Biochemist: The target is the DEAD-box ATP-dependent RNA helicase RhpA from Alphaproteobacteria.

Target sequence: MSFEYLGLSDELLTAVRDAGYDTPTPIQRQAIPAILQGRDVIGIAQTGTGKTASFTLPMIDILSQGRAKARMPRTLILEPTRELAAQVAESFEKYGKHSKLSMALLIGGVSFGDQESKLERGVDVLIATPGRLMDHATRGNVMLNGVQVLVVDECDRMLDMGFIPDVENICQKIPQAHQTLFFSATLSKEIKRLTDKFLNDPKLIEVAPPASTAATVSQSIAIVGAREKSKACGN

Starting minibinder: MEIVKFETAEQLLTAALAVNEHRIALGRGERYDLFFDYVKADLIDFIENGGTEKKHIIILYQVNAFAYNQDFDLKQLQ

The two are predicted to dock like this:
């Protein structure tokens, strides 16, 4: 199926087409409709699955209405590293180039004062590493109670890097009535605990890893037997 | 997912509204649903102004996807 079936606006469909994409990946096919429906989501997907677009695309449409208030970002995306945060920012720039969305990155290597100035003007999308976000929040530079959509990306990597206490603290500062999206390569016991605590009636989406010889053989056998099955793949 | 077909855009709108009522009954109605909002707007426009066969097919699949994602059996409406 094409992107046209996923509920995205015509403006976004044009941006996707201009970027050279015509077929959504499994995580995009399943997550985009669920996110547009306001559901909390647990996405189990590895690198190379198109995961970033699965949340950036619907978020652009969600944010098309309204505006940010000073120091109160409308959405927050947590990434474990500045490199991953930059990739998410690139996704928003690529697909949202015709939107009037404002965005800020709270990562190391950028002036603290420049980040403070962007926060004061108000941003629609805030992308941050947990530590830098907590630094600004402690100083009163950002208030998280206006966040409508929270994304915690790379949850298992955040666990490995010791960021879960910061992530948990951040989640506590955002009312549970918001929408929360957790993405992880695996659903470990600690990640499951966090999702049970902070998500409300989430949709669990698990996709196969990127193609490999062993995964391809298993997947090919399943596909031959499953083409006629009603297995959910978001169609 | 087995596609449940409806003859008219009016029937598709009725189906989408039933799925939305079920979504609310599941406790999922407290937040926005842009998917439903866009599908509903497209259906109303199609009913009022007509549209292409391609647009009709897209809306048919979207209503079926909506029902599927909300655990609603569209066959109940036939």
């Amino acid at each position: 199926m094409s992107f046209e079936y996923l509920g995205l606006s015509d403006e976004l469909l044009t941006a996707v087409r201009d970027a050279g994409y015509d077929t959504p990946t499994p995580i995009q096919r399943q997550a985009i409709p669920a996110i547009l429906q306001g559901r909390d989501v647990i996405g189990i997907a590895q690198t190379g699955t198109g995961k970033t677009a699965s949340f950036t695309l619907p978020m652009i449409d969600i944010l098309s209405q309204g505006r940010a208030k000073a120091r109160m970002p409308r959405t927050l995306i947590l990434e474990p590293t500045r490199e991953l945060a930059a990739q998410v920012a690139e996704s928003f720039e690529k697909y949202g180039k015709h939107s009037k969305l404002s965005m800020a990155l709270l990562i190391g290597g950028v002036s603290f004062g420049d980040q403070e100035s962007k926060l004061e003007r108000g941003v629609d999308v805030l992308i941050a590493t947990p530590g830098r976000l907590m630094d600004h929040a402690t100083r009163g530079n950002v208030m998280l109670n206006g966040v409508q959509v929270l994304v915690v990306d790379e949850c298992d990597r955040m666990l490995d890097m010791g960021f879960i206490p910061d992530v948990e603290n951040i989640c506590q500062k955002i009312p549970q009535a918001h929408q929360t999206l957790f993405f992880s390569a695996t659903l470990s016991k600690e990640i499951k605990r966090l999702t049970d605590k902070f998500l409300n009636d989430p949709k669990l989406i698990e996709v196969a890893p990127p193609a490999s010889t062993a995964a391809t053989v298993s997947q090919s056998i399943a596909i031959v037997g499953a083409r006629e099955k009603s297995k959910a793949c978001g169609n | 997912m087995e596609i449940v077909k409806f003859e008219t855009a009016e029937q598709l709108l009725t189906a989408a509204l039933a799925v939305n009522e079920h979504r609310i009954a599941l406790g999922r109605g407290e937040r926005y649903d842009l998917f439903f909002d866009y599908v509903k707007a497209d259906l109303i426009d199609f009913i009022e102004n007509g549209g292409t066969e391609k647009k009709h097919i897209i809306i048919l699949y979207q209503v079926n996807a909506f029902a599927y994602n909300q655990d609603f059996d569209l066959k109940q409406l036939q």

Structural biologist: Every structure and binding outcome here comes from computation rather than measurement.

Biochemist: The first round puts Phe66Leu into the binder. Is that an upgrade or a downgrade?

Structural biologist: A large predicted upgrade, and the variant becomes the parent. Both side chains lie against target Gln37 from binder helix 3. Elsewhere, binder Tyr32 gains contact with target Leu36, and binder Asp33 replaces Gln70 in hydrogen bonding to Gln37, while binder Arg31 and Lys54 lose polar links. The smaller leucine may let the binder settle better around Gln37.

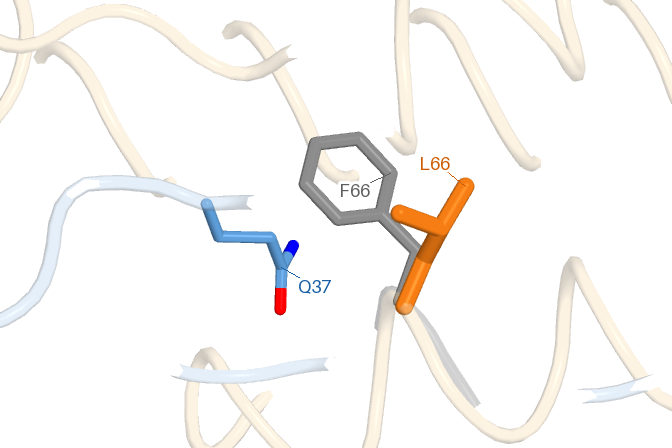
Phe66Leu beside target Gln37, with the old side chain gray, the new one orange and target residues blue. Each close-up shows one of several predicted models, with close polar atoms joined by dashes; the text goes by what most predictions agree on, which may be fewer bonds.

Biochemist: How would you tag Leu66Gln: better, worse or tie?

Structural biologist: Worse, by a wide predicted margin. Leucine rests on target Gln37, whereas the glutamine variant cannot be placed reliably on the target. I infer that this position needs a nonpolar surface, even though its partner is polar.

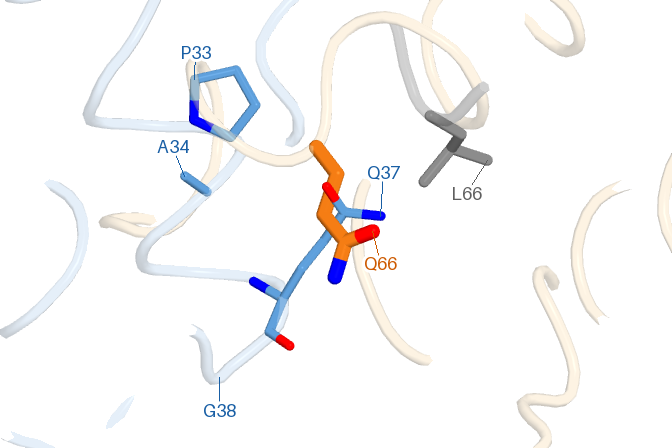
Leu66Gln laid onto the parent's pose, with target Pro33, Ala34, Gln37 and Gly38.

Biochemist: Does Gln62Lys make the association less stable?

Structural biologist: Yes, it is predicted to be less stable. From helix 3, binder Gln62 touches target Tyr5 and hydrogen bonds to the backbone of target Glu4. Lysine keeps the tyrosine contact but loses the bond, and the contacts gained elsewhere apparently do not compensate.

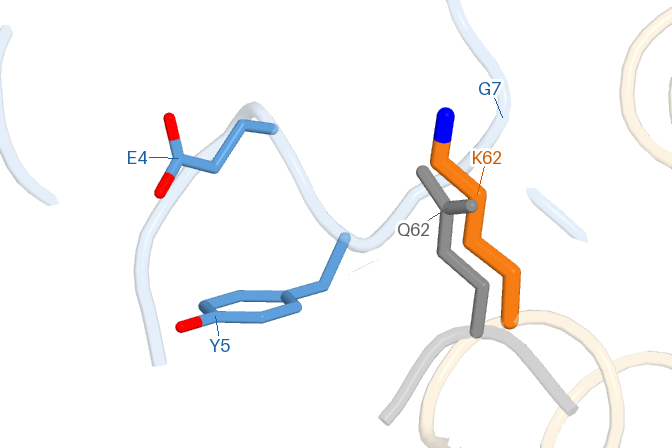
Gln62Lys with target Glu4, Tyr5 and Gly7.

Biochemist: Is Leu34Tyr a gain-of-affinity substitution?

Structural biologist: No, predicted affinity falls sharply. Leu34, in binder helix 2, nestles against target Leu36 and Ile62 and makes a backbone-to-backbone hydrogen bond with Leu36. With tyrosine, no dependable binding arrangement emerges. The larger ring may not fit this hydrophobic patch.

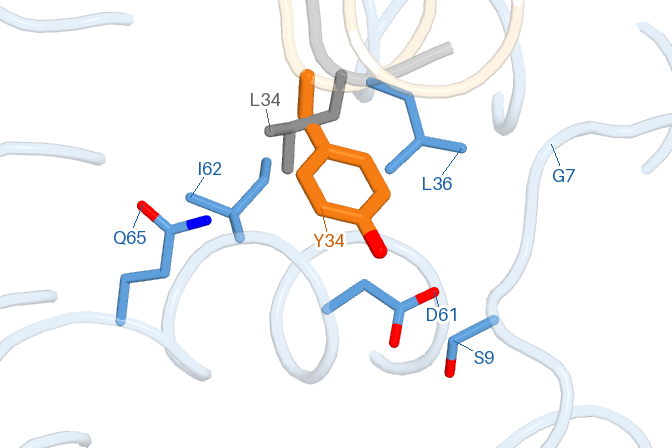
Leu34Tyr with target residues including Leu36, Asp61 and Ile62.

Biochemist: Is binding diminished in the Ile57Glu variant?

Structural biologist: No, modelled binding is enhanced, and this is the new parent. Ile57, in binder helix 3, has no consistent target contact, and glutamate only grazes target Tyr5. Elsewhere, binder Tyr61 reaches target Met1, Arg31 bonds to the backbone of target His178, and Leu66 gains a backbone hydrogen bond to target Gln37. The benefit may be indirect, since glutamate's own contact hardly explains it.

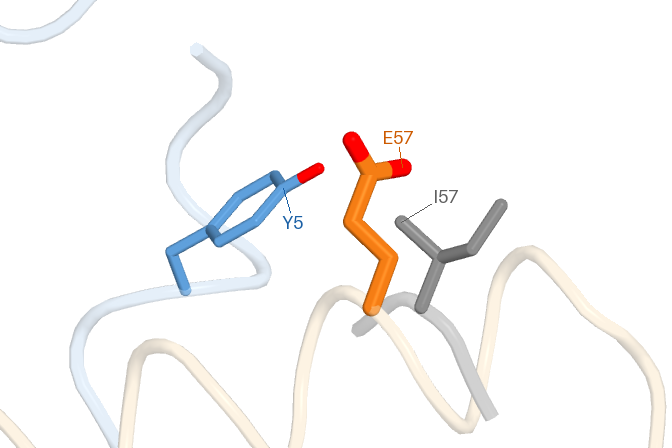
Ile57Glu with target Tyr5.

Biochemist: What is the expected binding outcome of Tyr61Leu?

Structural biologist: Probably much diminished binding. In helix 3, binder Tyr61 spans target Met1 and Tyr5, but leucine reaches only Tyr5. Other binder contacts with target Glu4 and Gly7 disappear, as does Leu66's hydrogen bond. The broad ring seems to help seat the binder against the target's N-terminal region.

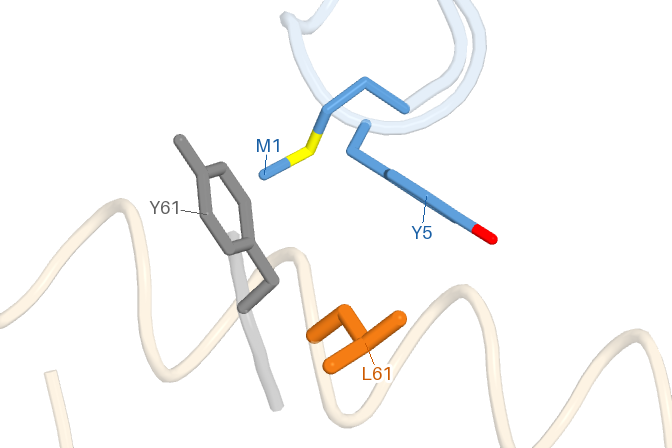
Tyr61Leu with target Met1 and Tyr5.

Biochemist: Is Tyr32Pro an upgrade or a downgrade?

Structural biologist: Neither; the prediction is a sideways move, so the parent stays. From a binder loop, Tyr32 contacts target Gly38, Ile62 and Gln179, hydrogen bonding to the last. Proline merely brushes target Leu36, Gln37 and Gly38. The contacts don't explain why losing so much costs so little.

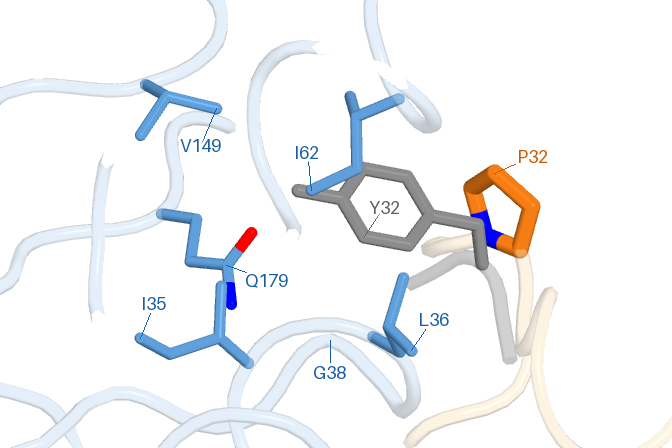
Tyr32Pro with target residues including Leu36, Gly38, Ile62 and Gln179.

Biochemist: Better, worse or tie for Arg28Trp?

Structural biologist: A predicted tie, and arginine is retained. In the binder loop, Arg28 forms a salt bridge with target Asp201 but also lies against the like-charged target Arg39. Tryptophan instead rests on target Asn200 and Asp201, and binder Asp71 loses its salt bridge to Arg39. New packing and relief from repulsion may offset the lost attractions.

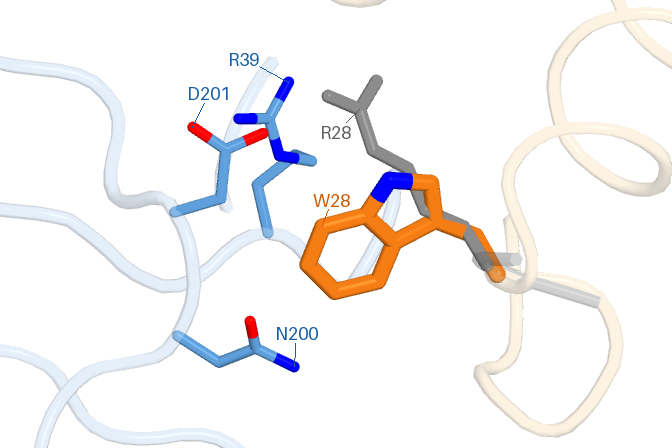
Arg28Trp with target Arg39, Asn200 and Asp201.

Biochemist: Does Gln70Ile destabilize the association?

Structural biologist: Yes, the computed association is far less stable. Gln70, in binder helix 3, only skims target Gln37 and Arg39, yet isoleucine leaves the binder's placement uncertain. A branched hydrophobic group may suit these polar neighbours poorly, though such light contacts don't account for the size of the loss.

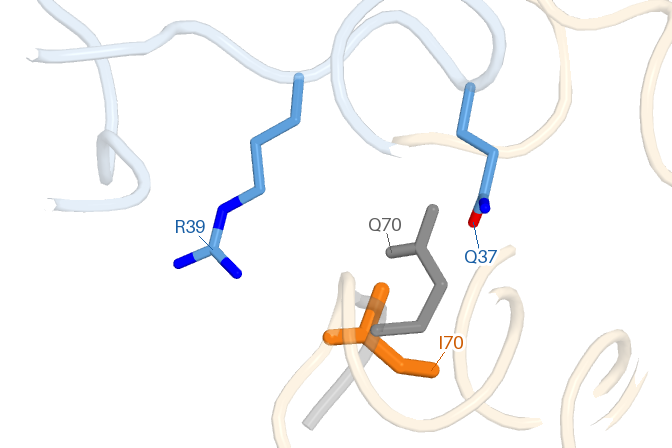
Gln70Ile with target Gln37 and Arg39.

Biochemist: Does Arg28Glu bring a gain of affinity?

Structural biologist: No, it greatly reduces predicted affinity. Arginine's contacts with target Arg39 and Asp201 vanish, and glutamate finds no lasting partner. Since tryptophan is tolerated without the salt bridge, the likelier problem is bringing a negative charge near Asp201.

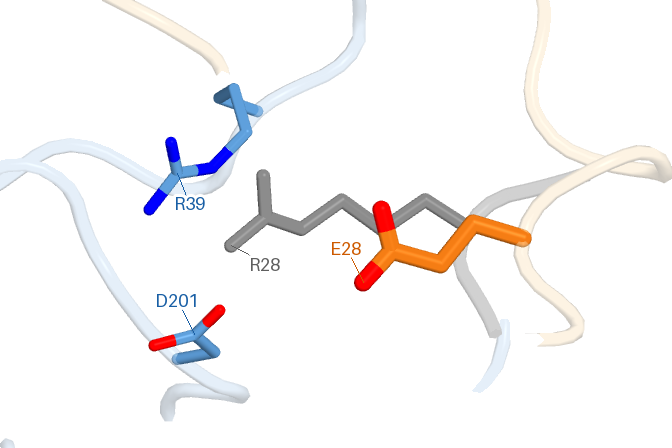
Arg28Glu with target Arg39 and Asp201.

Biochemist: Does Phe35Tyr diminish binding?

Structural biologist: No, predicted binding is about the same, and the parent keeps phenylalanine. From binder helix 2, either ring sits among target Leu6, Gly7, Pro33 and Gln37. Tyrosine adds contact with target Leu36 and a hydrogen bond to the backbone of target Tyr5, which perhaps just repays the cost of taking its hydroxyl out of water.

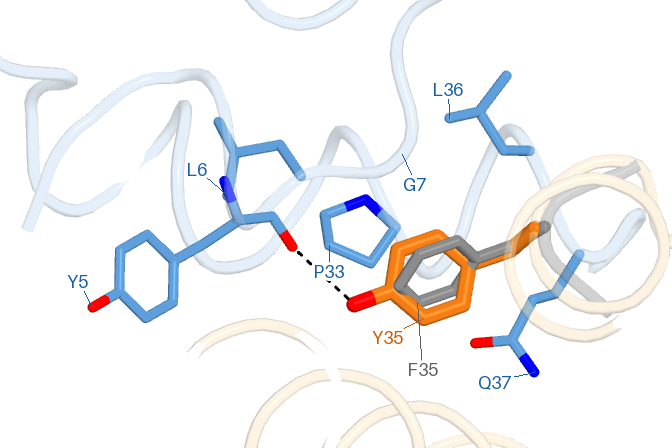
Phe35Tyr with target Tyr5, Leu6, Gly7, Pro33, Leu36 and Gln37.

Biochemist: What should we expect from Leu34Ser?

Structural biologist: Probably far weaker binding. Serine keeps neither leucine's contact with target Ile62 nor its backbone bond to target Leu36. Nearby binder residues Asp33, Phe35 and Tyr38 also lose contacts, although Lys54 and Gln70 gain polar ones. Serine has the same backbone groups, so leucine's side chain presumably holds them in position to bond.

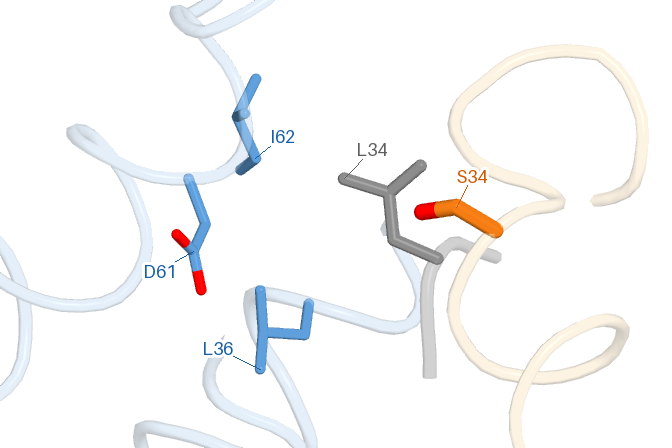
Leu34Ser with target Leu36, Asp61 and Ile62.

Biochemist: Upgrade or downgrade for Arg31Glu?

Structural biologist: A steep downgrade in the predictions. From the binder loop, Arg31 makes a salt bridge with target Asp40, hydrogen bonds to the target backbone at Gly38 and His178, and lies along His178 and Gln179. Glutamate manages only glancing contact with target Gly38 and Asn200. It cannot donate hydrogen bonds to backbone carbonyls, and Asp40 probably repels it.

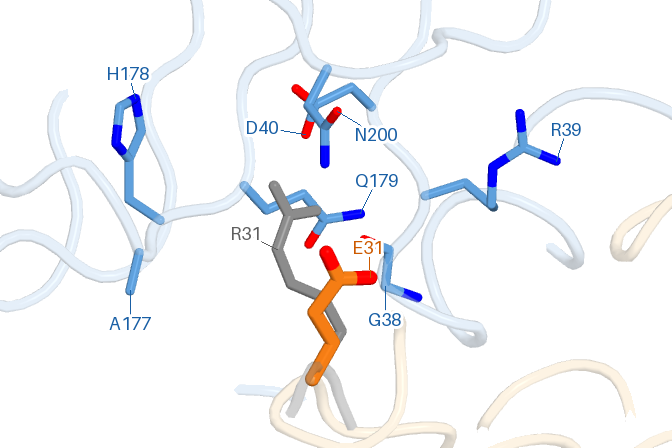
Arg31Glu with target residues including Gly38, Asp40, His178 and Asn200.

Biochemist: Which tag does Ile58Phe get: better, worse or tie?

Structural biologist: Much worse, as modelled. Both side chains meet target Glu4 and Tyr5 from binder helix 3. With phenylalanine, however, binder Gln62 loses its hold on those same residues. The ring may displace this neighbour a helical turn away, outweighing new links to target Ala177 and Lys203.

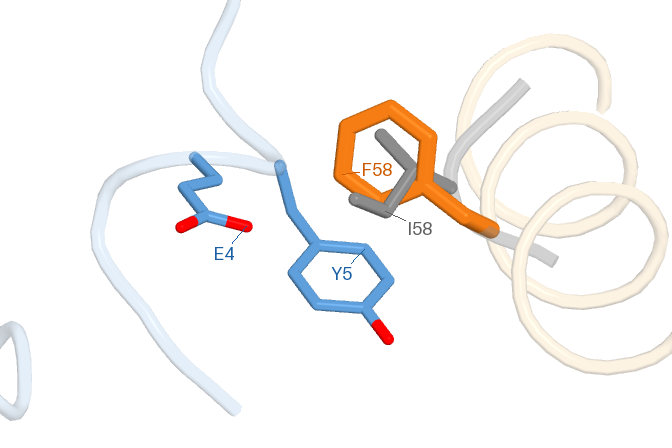
Ile58Phe with target Glu4 and Tyr5.

Biochemist: Is the complex less stable with Leu34Glu?

Structural biologist: Yes, predicted stability drops a long way. Where leucine engages target Leu36 and Ile62, the glutamate variant has no trustworthy bound position. A carboxylate is probably unwelcome on a hydrophobic patch beside target Asp61. Together with tyrosine and serine, this suggests that both size and nonpolar character matter here.

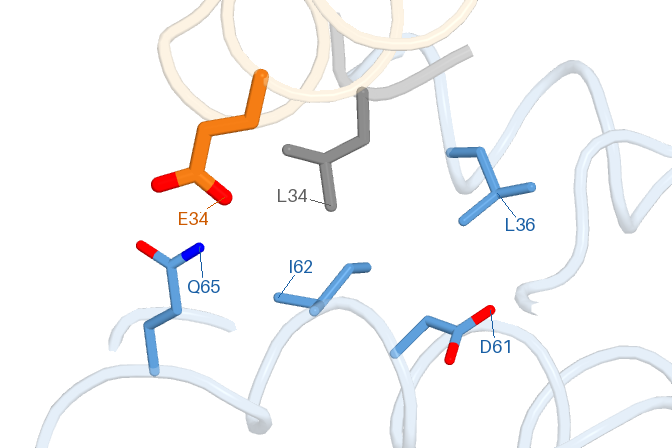
Leu34Glu laid onto the parent's pose, with target Leu36, Asp61, Ile62 and Gln65.

Biochemist: Is Asp33Asn a gain-of-affinity substitution?

Structural biologist: Yes, predicted affinity improves, and the variant becomes the parent. This binder loop residue stays against target Gln37 but gives up its hydrogen bond to it. Binder Ala65 and Gln70 now bond to Gln37 in place of Leu66 and Asn69, and binder Phe35 gains a backbone-to-backbone bond with target Leu36. Removing the charge while keeping the shape may let the two backbones pair more closely.

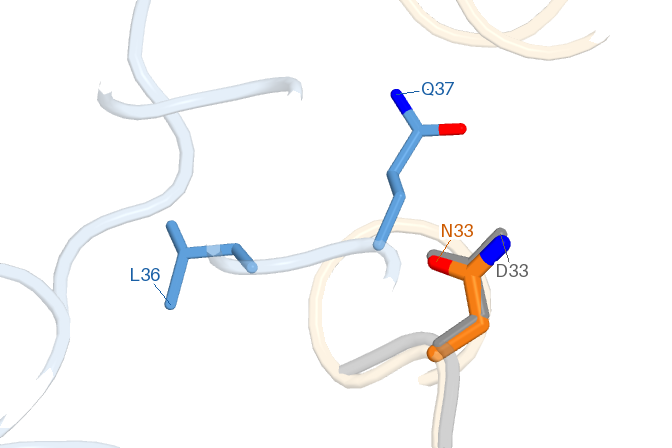
Asp33Asn with target Leu36 and Gln37.

Biochemist: Is binding diminished with Ile58Trp?

Structural biologist: Yes, it is expected to be greatly diminished. Tryptophan touches target Glu4 and Tyr5 just as isoleucine does, so the contacts alone offer no explanation. Given the phenylalanine round, I suspect that aromatic rings are too bulky here.

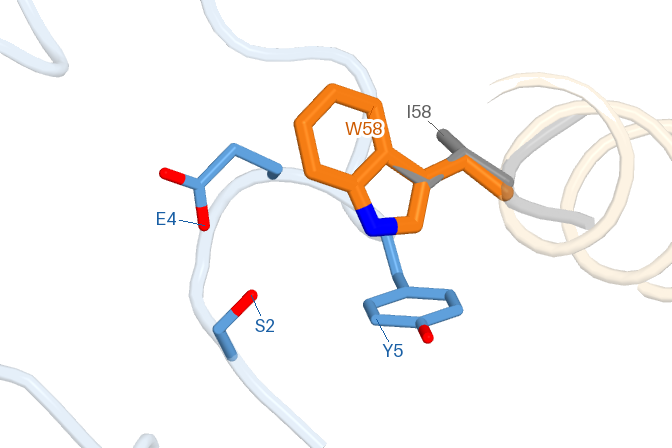
Ile58Trp with target Ser2, Glu4 and Tyr5.

Biochemist: Which design comes out best overall?

Structural biologist: Asp33Asn+Ile57Glu+Phe66Leu, which has a confidently modelled interface and is predicted to bind far better than the start.

Its sequence: MEIVKFETAEQLLTAALAVNEHRIALGRGERYNLFFDYVKADLIDFIENGGTEKKHEIILYQVNALAYNQDFDLKQLQ

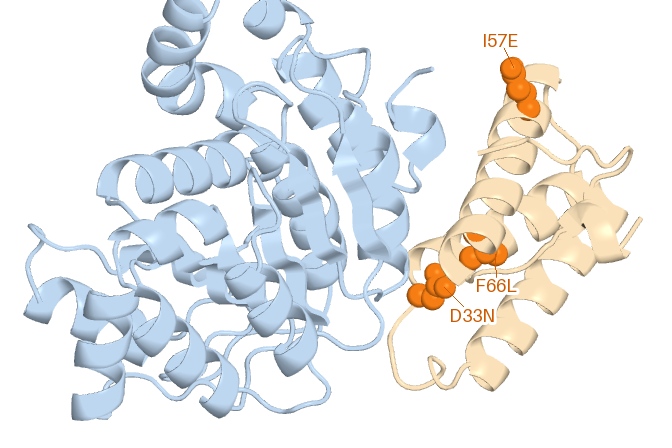
The whole final complex, with the target pale blue, the binder pale orange and the side chains of Asn33, Glu57 and Leu66 as orange spheres.

Biochemist: So what does this target want from a binder?

Structural biologist: The predictions favor a close fit around target Leu36 and Gln37. On the binder, that means leucine at 34, phenylalanine or tyrosine at 35, neutral asparagine at 33, leucine at 66 and polar glutamine at 70. Facing the target's N-terminal region, they favor binder Ile58, aromatic Tyr61 and hydrogen-bonding Gln62, with Glu57 at the edge. Binder Arg31 supplies the positive charge for target Asp40, while position 28 tolerates tryptophan and 32 tolerates proline. The predictions argue against negative charge at 28 or 31, bulky rings at 58, swapping the ring at 61 for leucine, lysine at 62, glutamine at 66, isoleucine at 70, and a larger, smaller polar or acidic replacement for Leu34.